How can a binder cover exposed methionines and other greasy side chains while satisfying the charged groups among them? That is the problem posed by this site on the copper chaperone PCu(A)C from Pseudoxanthomonas composti, a patch of strands and loops. The binder is a nanobody.

Target sequence: MRGPRSRHGIMMNLREDEAMCVTNLVRLSLLTLVLSACSGAPPSSAGVEVTDAWIRASPSPVLAGYLTLTQHGDRPDRLRAITSPRFGRIEMHQVSHEGGVMRMRALPEGVTLPPGERVRFAPGANHLMLFDAKPAVQAGETVPLTLRFEQAPPRTIQVAVRPAG

Starting nanobody: QVQLQESGGGVVGPGGSLRLACAFSGRTSSPYVMAWFRQTPGEERDFVAAITSSGGSTSYGDFVEGRFTITRDNAKNTVNLQMNFLKPEDTADYYCAAGFDDGDLNNFGYWGQGTQVTVSS

Predicted complex (target, then binder):
Amino acid sequence: MRGPRSRHGIMMNLREDEAMCVTNLVRLSLLTLVLSACSGAPPSSAGVEVTDAWIRASPSPVLAGYLTLTQHGDRPDRLRAITSPRFGRIEMHQVSHEGGVMRMRALPEGVTLPPGERVRFAPGANHLMLFDAKPAVQAGETVPLTLRFEQAPPRTIQVAVRPAG
Amino acid sequence: QVQLQESGGGVVGPGGSLRLACAFSGRTSSPYVMAWFRQTPGEERDFVAAITSSGGSTSYGDFVEGRFTITRDNAKNTVNLQMNFLKPEDTADYYCAAGFDDGDLNNFGYWGQGTQVTVSS
């Protein structure tokens, strides 16, 4: 019987829960128990975390939306589509700068979510474009968005609409 | 400073056509989104059409019913509104508006002075 190692110190790495799970894979009999404990930590969306989600109000039925995605799983995923009953369509747009010219491009294939990276839709960066609001969307509302991934199950989030400016 | 200038308004008979143009100046970057709105005296502004720079994604107000087409020429910094099958209820001041990618996206922070369209029988 090994003395009390240690798990006190290991489990103290709360901010790096995934790293702790990987570190413990070397102990066969303990791996089963540790894997069970690690599998209980993340939200229901199987390792894709969505943060900082919001929609900017507009006097038109065309709105901009923002969010940040972090794939906590070990494999890349892809956000393939976003839908909502409040919009006719939602498009992902990439922003690039070429020789001082800002260009925007639709991403019909969606966006790749590499493990551990933050993928940001934010002002001055990539955007969600939300078209044909029905009925009109106003500041102060909360709007459902359903995110559809290549690997993870669909996830519906409730997104606040902020004033245009 | 950004300036928007509309042109192409005028008087036309019912069923006629007009083409509005809007040119922007005063910035090196193109607006992310440009739109047309219209207003009659005593009424709120109505959304007419919008277009993005990203390949011509467009949106139209319900009253357009396929009669208007918004297009964009990024090389000329212009947006156009082709209006066909005009009706007397299309009589209004037409305003161009623009939003930029620097936090004003879809917050049409820049407006033109308007161009009058009159559809008279």

Numbering is sequential along each chain, with no antibody scheme applied. All structures and binding outcomes here are computer predictions, not measurements. Each variant makes one replacement in the nanobody and is compared with the template, the best design so far.

## Variant 1, CDR3

The backbone of Gly103 hydrogen-bonds to the target's Arg56. What does Gly103Val do?

It ranks worse. Val103 finds no lasting contact, and neighboring CDR3 residues trade some of theirs. A branched side chain probably disturbs a loop shape that glycine allows.

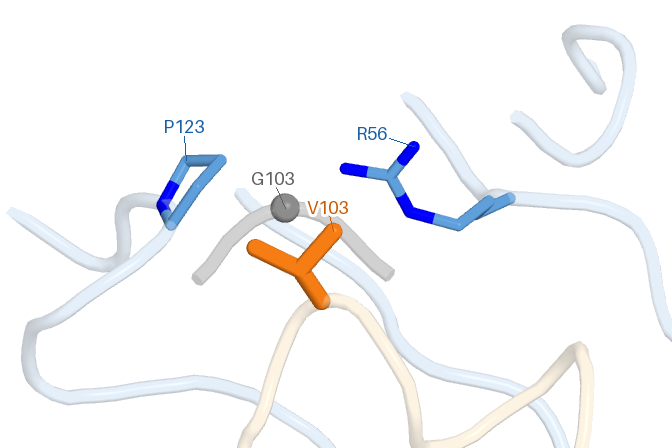
Gly103Val near the target's Arg56 and Pro123, with the old side chain gray, the new orange and target residues blue. Each close-up shows one of several predicted models, with close polar atoms joined by dashes; a bond that most other predictions lack is treated as absent in the text.

## Variant 2, CDR3

Asp101 lies against the target's Met102 and hydrogen-bonds to its His127. How does Asp101Asn fare?

Affinity is expected to fall. Asn101 loses that bond and only grazes the target's Met102 and Met104. Since the shapes are similar, the carboxylate is probably what matters.

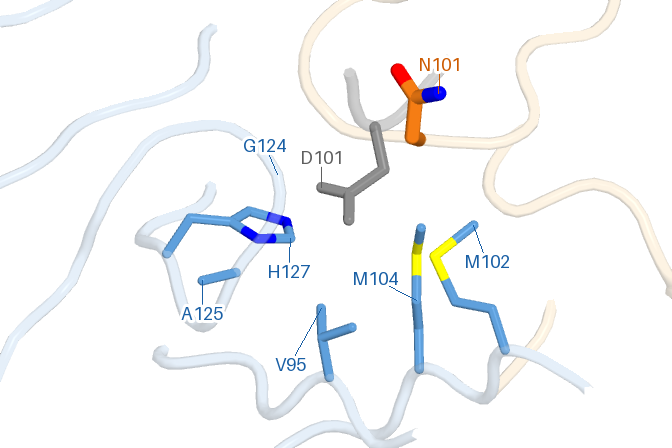
Asp101Asn with the target's Met102, Met104 and His127.

## Variant 3, CDR2

Ser54 brushes the target's His93, Met104, Arg105 and Ala106. What follows from Ser54Lys?

The variant ranks far worse, and no reliable complex is modelled. Lysine may be too long for this spot, or its charge may be repelled by the target's Arg105.

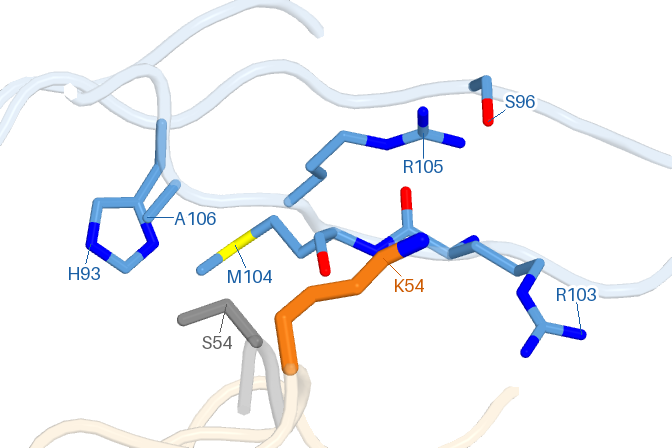
Ser54Lys laid onto the template's pose, near the target's His93, Met104 and Arg105.

## Variant 4, CDR2

Thr58 hydrogen-bonds through its backbone to the target's Arg89. Does Thr58Asp change the ranking?

It stays about level. Asp58 keeps the backbone bond but adds no salt bridge, suggesting that the side chain contributes little.

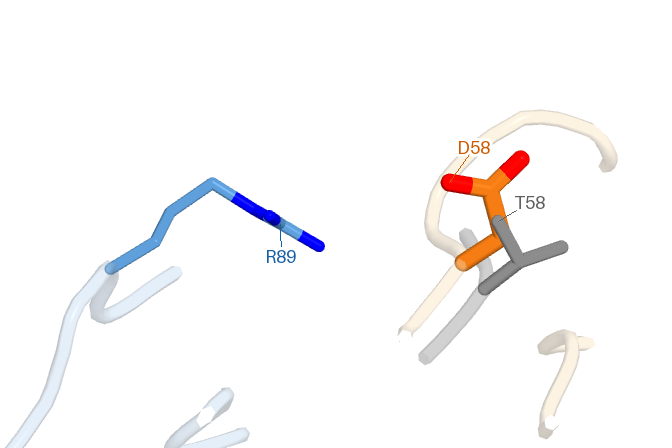
Thr58Asp beside the target's Arg89.

## Variant 5, CDR3

Asn106 hydrogen-bonds to the target's Ser58 and the backbone of its Val62 and Leu63, and touches its Leu63 and Ala64. What is the effect of Asn106Leu?

Predicted affinity is essentially unchanged. Leu106 keeps the bond to Ser58, made through its own backbone, and packs against the target's Val62, Leu63, Ala64 and Met129. Hydrophobic contact seems to offset the two lost bonds.

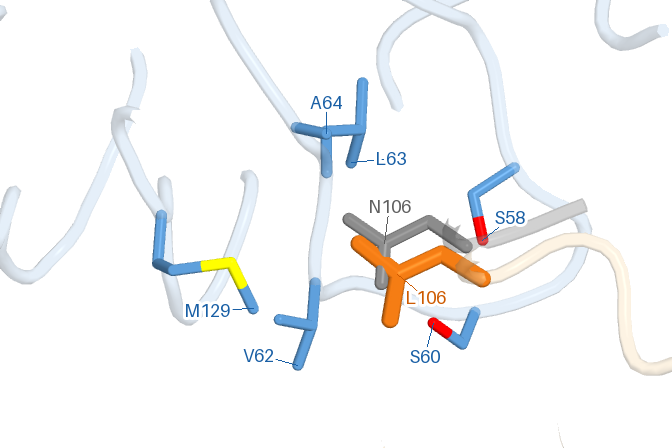
Asn106Leu among the target's Ser58, Val62, Leu63, Ala64 and Met129.

## Variant 6, CDR3

The template still has Gly103 bonded to the target's Arg56. How does Gly103Leu compare?

It ranks far worse, with no dependable binding mode. Together with the valine result, this suggests that the position has little room for a side chain.

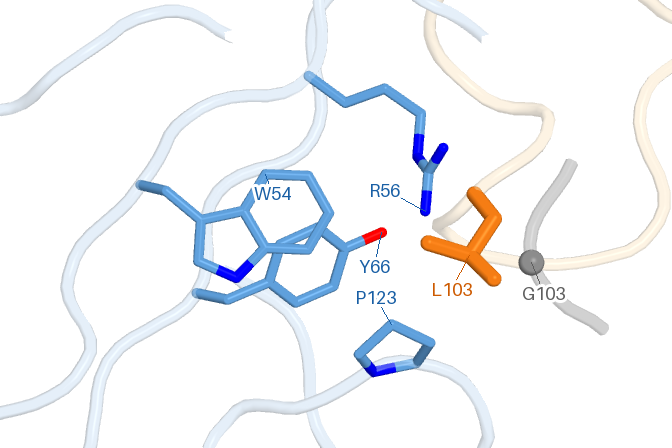
Gly103Leu laid onto the template's pose, near the target's Trp54, Arg56 and Tyr66.

## Variant 7, CDR3

Phe108 rests on the target's Pro59 and Ser60. What comes of Phe108Tyr?

The two designs rank alike. Tyr108 keeps both contacts and hydrogen-bonds to Ser60, a bond that may merely repay the cost of taking its hydroxyl out of water.

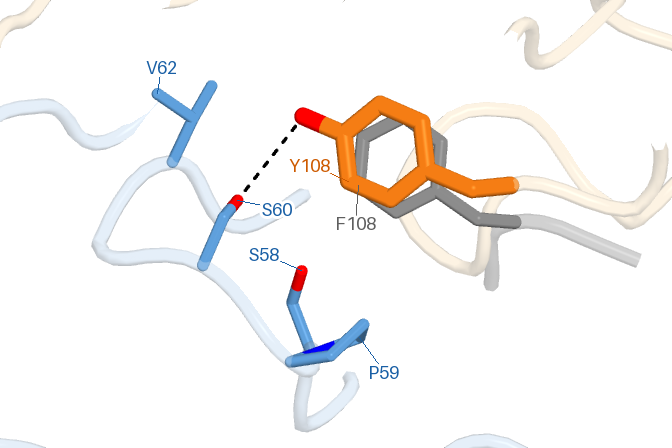
Phe108Tyr against the target's Pro59 and Ser60.

## Variant 8, CDR2

Ser54 lightly touches the target's His93 and Met104 through Ala106. What about Ser54Thr?

The ranking hardly moves. Thr54 skims the target's Met104 and Arg105, and a small, neutral residue apparently suffices. Binder Gly103 loses its bond to the target's Arg56, so that bond alone probably does not explain the need for glycine.

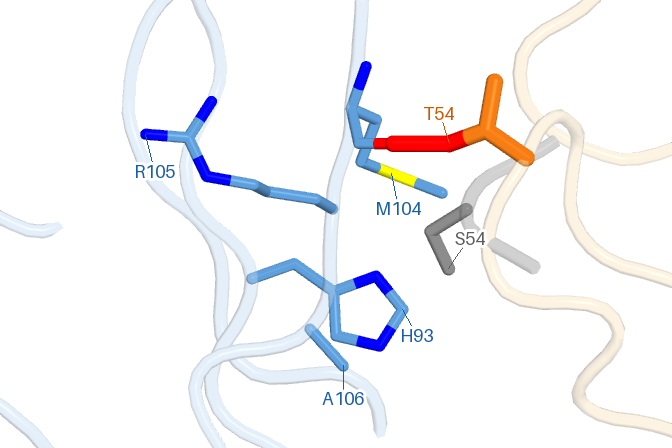
Ser54Thr near the target's Met104 and Arg105.

## Variant 9, CDR2

Ser57 hydrogen-bonds to the target's Glu91 and contacts its Phe131. Where does Ser57Leu rank?

It ranks far worse, and its placement on the target becomes uncertain. Leucine cannot supply the hydroxyl's bond and would probably crowd the carboxylate.

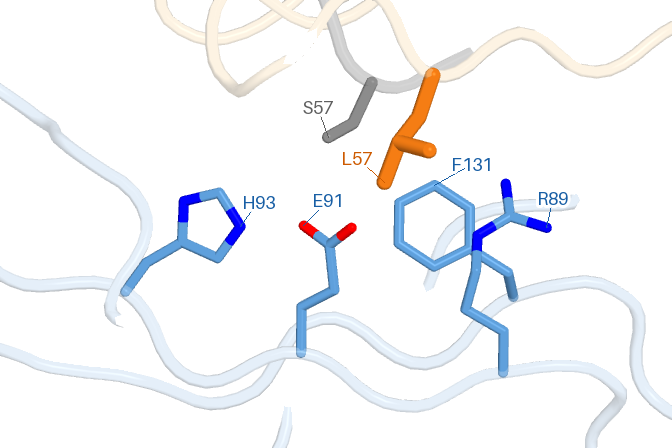
Ser57Leu with the target's Glu91 and Phe131.

## Variant 10, CDR2

Ser59 hydrogen-bonds to the target's Asp132. What happens with Ser59Pro?

A large drop in affinity is expected, and no convincing complex emerges. Proline removes both the hydroxyl and the backbone NH, and may distort the binder's strand.

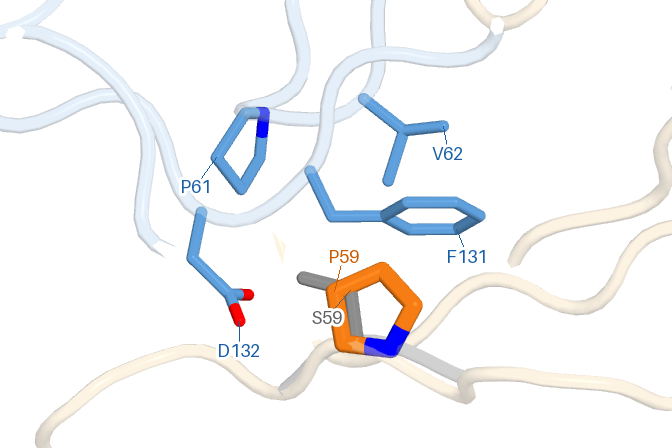
Ser59Pro laid onto the template's pose, near the target's Phe131 and Asp132.

## Variant 11, CDR2

Ala50 only just reaches the target's Val62. How does Ala50Thr perform?

This variant ranks far worse and has no trustworthy docked arrangement. One possible cause is a hydroxyl buried without a partner beside the nonpolar valine.

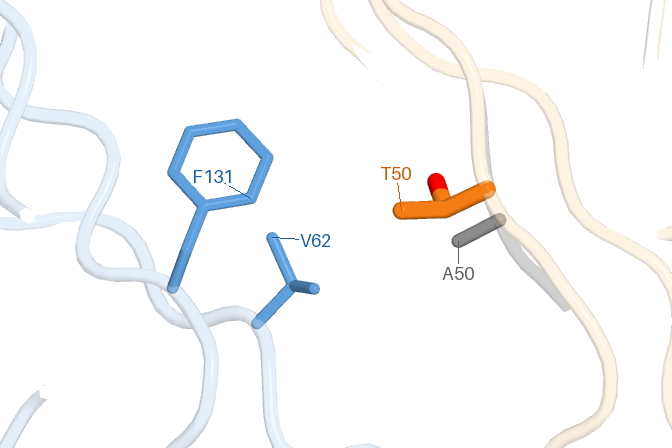
Ala50Thr near the target's Val62 and Phe131.

## Variant 12, CDR2

With Ser59 bonded to the target's Asp132, what does Ser59Trp bring?

It is expected to reduce affinity sharply, and the modelled complex is unreliable. The indole is probably too bulky, and like proline it gives up the small hydroxyl that suits Asp132.

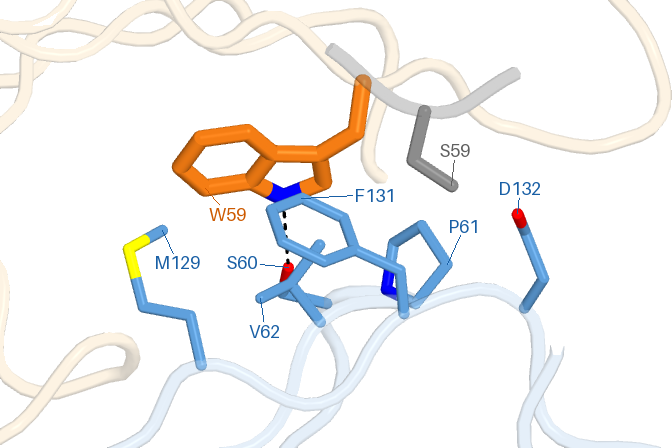
Ser59Trp with the target's Val62, Phe131 and Asp132.

## Variant 13, CDR2

Ala50 makes only glancing contact with the target's Val62. What does Ala50Ile do?

It ranks better and becomes the template. Ile50 packs against Val62, apparently filling a gap. Isoleucine branches as threonine does, so polarity is the likelier reason for threonine's result.

CDR3 also shifts. Its Asp102 gains bonds to the target's Tyr66 and Gly124, while its Gly103 releases the target's Arg56 and its Asn106 leaves the target's Leu63 and Ala64.

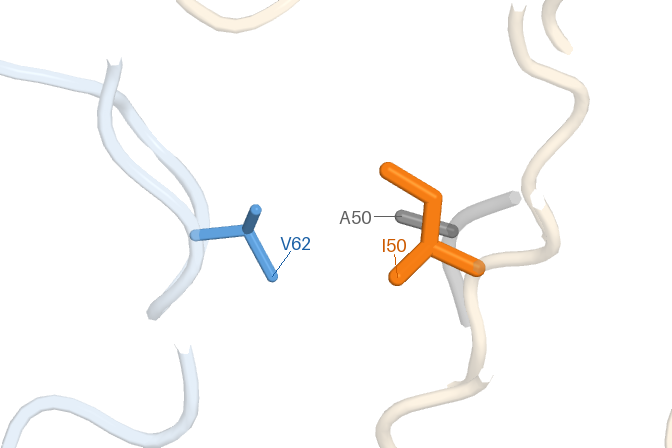
Ala50Ile beside the target's Val62.

## Variant 14, CDR3

In the Ile50 template, Asn106 touches the target's Arg56, Ser58 and Ala164. How does Asn106Leu fare here?

It is expected to enhance affinity and joins Ile50 in the template. Leu106 makes the same contacts as in variant 5, with the target's Ser58, Val62, Leu63, Ala64 and Met129, although binder Asp102 loses its new bonds.

The likely difference is that asparagine no longer bonds to the target's backbone, so leucine gains hydrophobic packing at less cost. A replacement's value can depend on its surroundings.

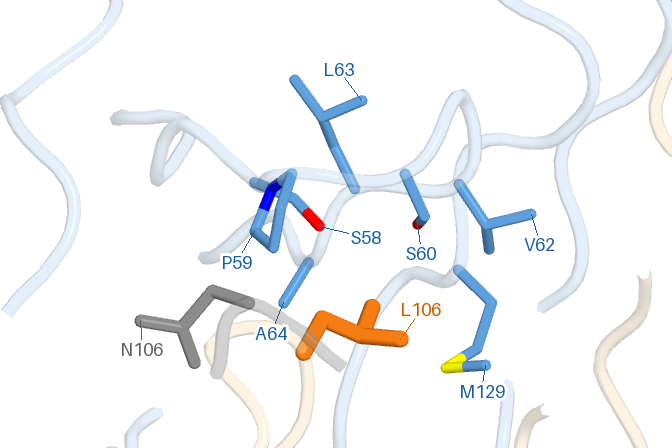
Asn106Leu in the Ile50 template, among the target's Val62, Leu63, Ala64 and Met129.

## Variant 15, CDR2

Ser57 still bonds to the target's Glu91 and touches its Phe131. What results from Ser57Glu?

The design ranks far worse. Glu57 keeps the Phe131 contact but sits close to Glu91, probably trading a hydrogen bond for repulsion. As with leucine, nothing stands in for the hydroxyl.

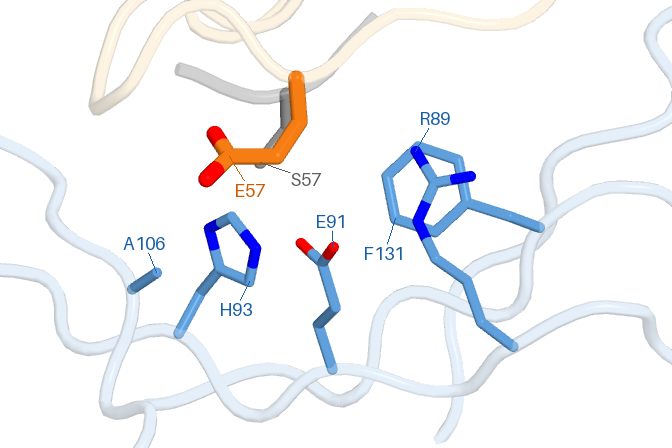
Ser57Glu near the target's Arg89, Glu91 and Phe131.

## Variant 16, CDR1

Tyr32 lies across the target's Val95, Met102 and Met104. Does Tyr32Gln alter predicted affinity?

There is little change, and the template keeps tyrosine. Gln32 retains only the Met104 contact, but binder Thr52 and Asp101 reach the target's Met129 and Val95 respectively, which may compensate.

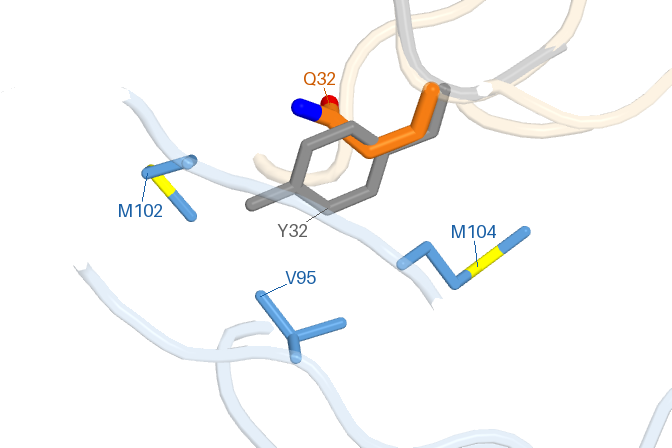
Tyr32Gln with the target's Val95, Met102 and Met104.

## Variant 17, CDR2

Thr52 sits against the target's Met104. How does Thr52Ser rank?

It ranks far worse, with no credible bound structure. The missing methyl may support both methionine packing and the shape of CDR2, though one contact hardly explains so large a loss.

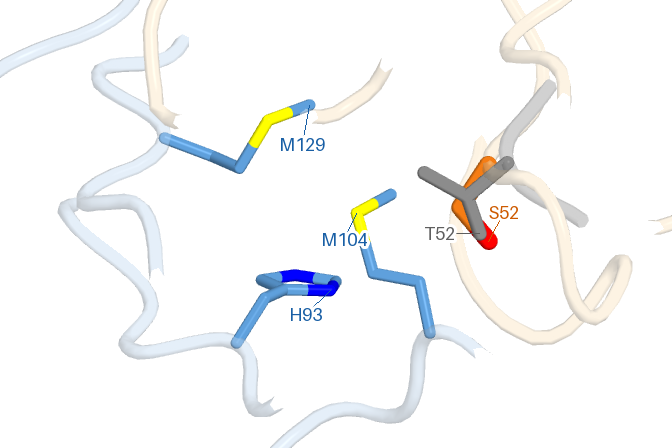
Thr52Ser laid onto the template's pose, near the target's His93, Met104 and Met129.

## The final design

The best design carries Ala50Ile/Asn106Leu. It ranks far better than the starting nanobody, and its interface is predicted with confidence.

Final nanobody: QVQLQESGGGVVGPGGSLRLACAFSGRTSSPYVMAWFRQTPGEERDFVAIITSSGGSTSYGDFVEGRFTITRDNAKNTVNLQMNFLKPEDTADYYCAAGFDDGDLLNFGYWGQGTQVTVSS

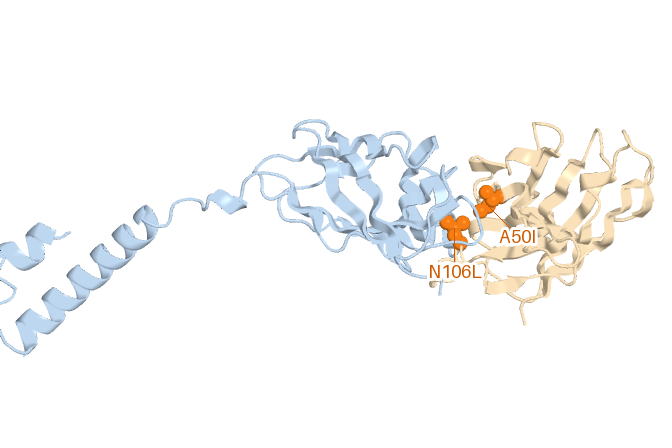
The final complex, with the target pale blue, the binder pale orange and the side chains of Ala50Ile/Asn106Leu as orange spheres.

## What this target wants

The predictions favor aliphatic side chains around the target's Val62: isoleucine at binder position 50 and, with that in place, leucine at 106, which also reaches the target's Leu63, Ala64 and Met129. Binder Phe37, Phe47 and Phe108 cover the target's Pro59–Pro61 loop, with tyrosine tolerated at 108.

In CDR2, they favor Thr52 against the target's Met104, and small hydroxyl donors, Ser57 and Ser59, facing its Glu91 and Asp132. In CDR3, they favor keeping Asp101 and Gly103. Binder positions 32 and 58 accept the polar replacements tried, and 54 accepts serine or threonine.

The predictions argue against bulk at 57, 59 or 103, proline at 59, lysine at 54, a hydroxyl at 50, loss of the methyl at 52, and a negative charge at 57 facing the target's Glu91.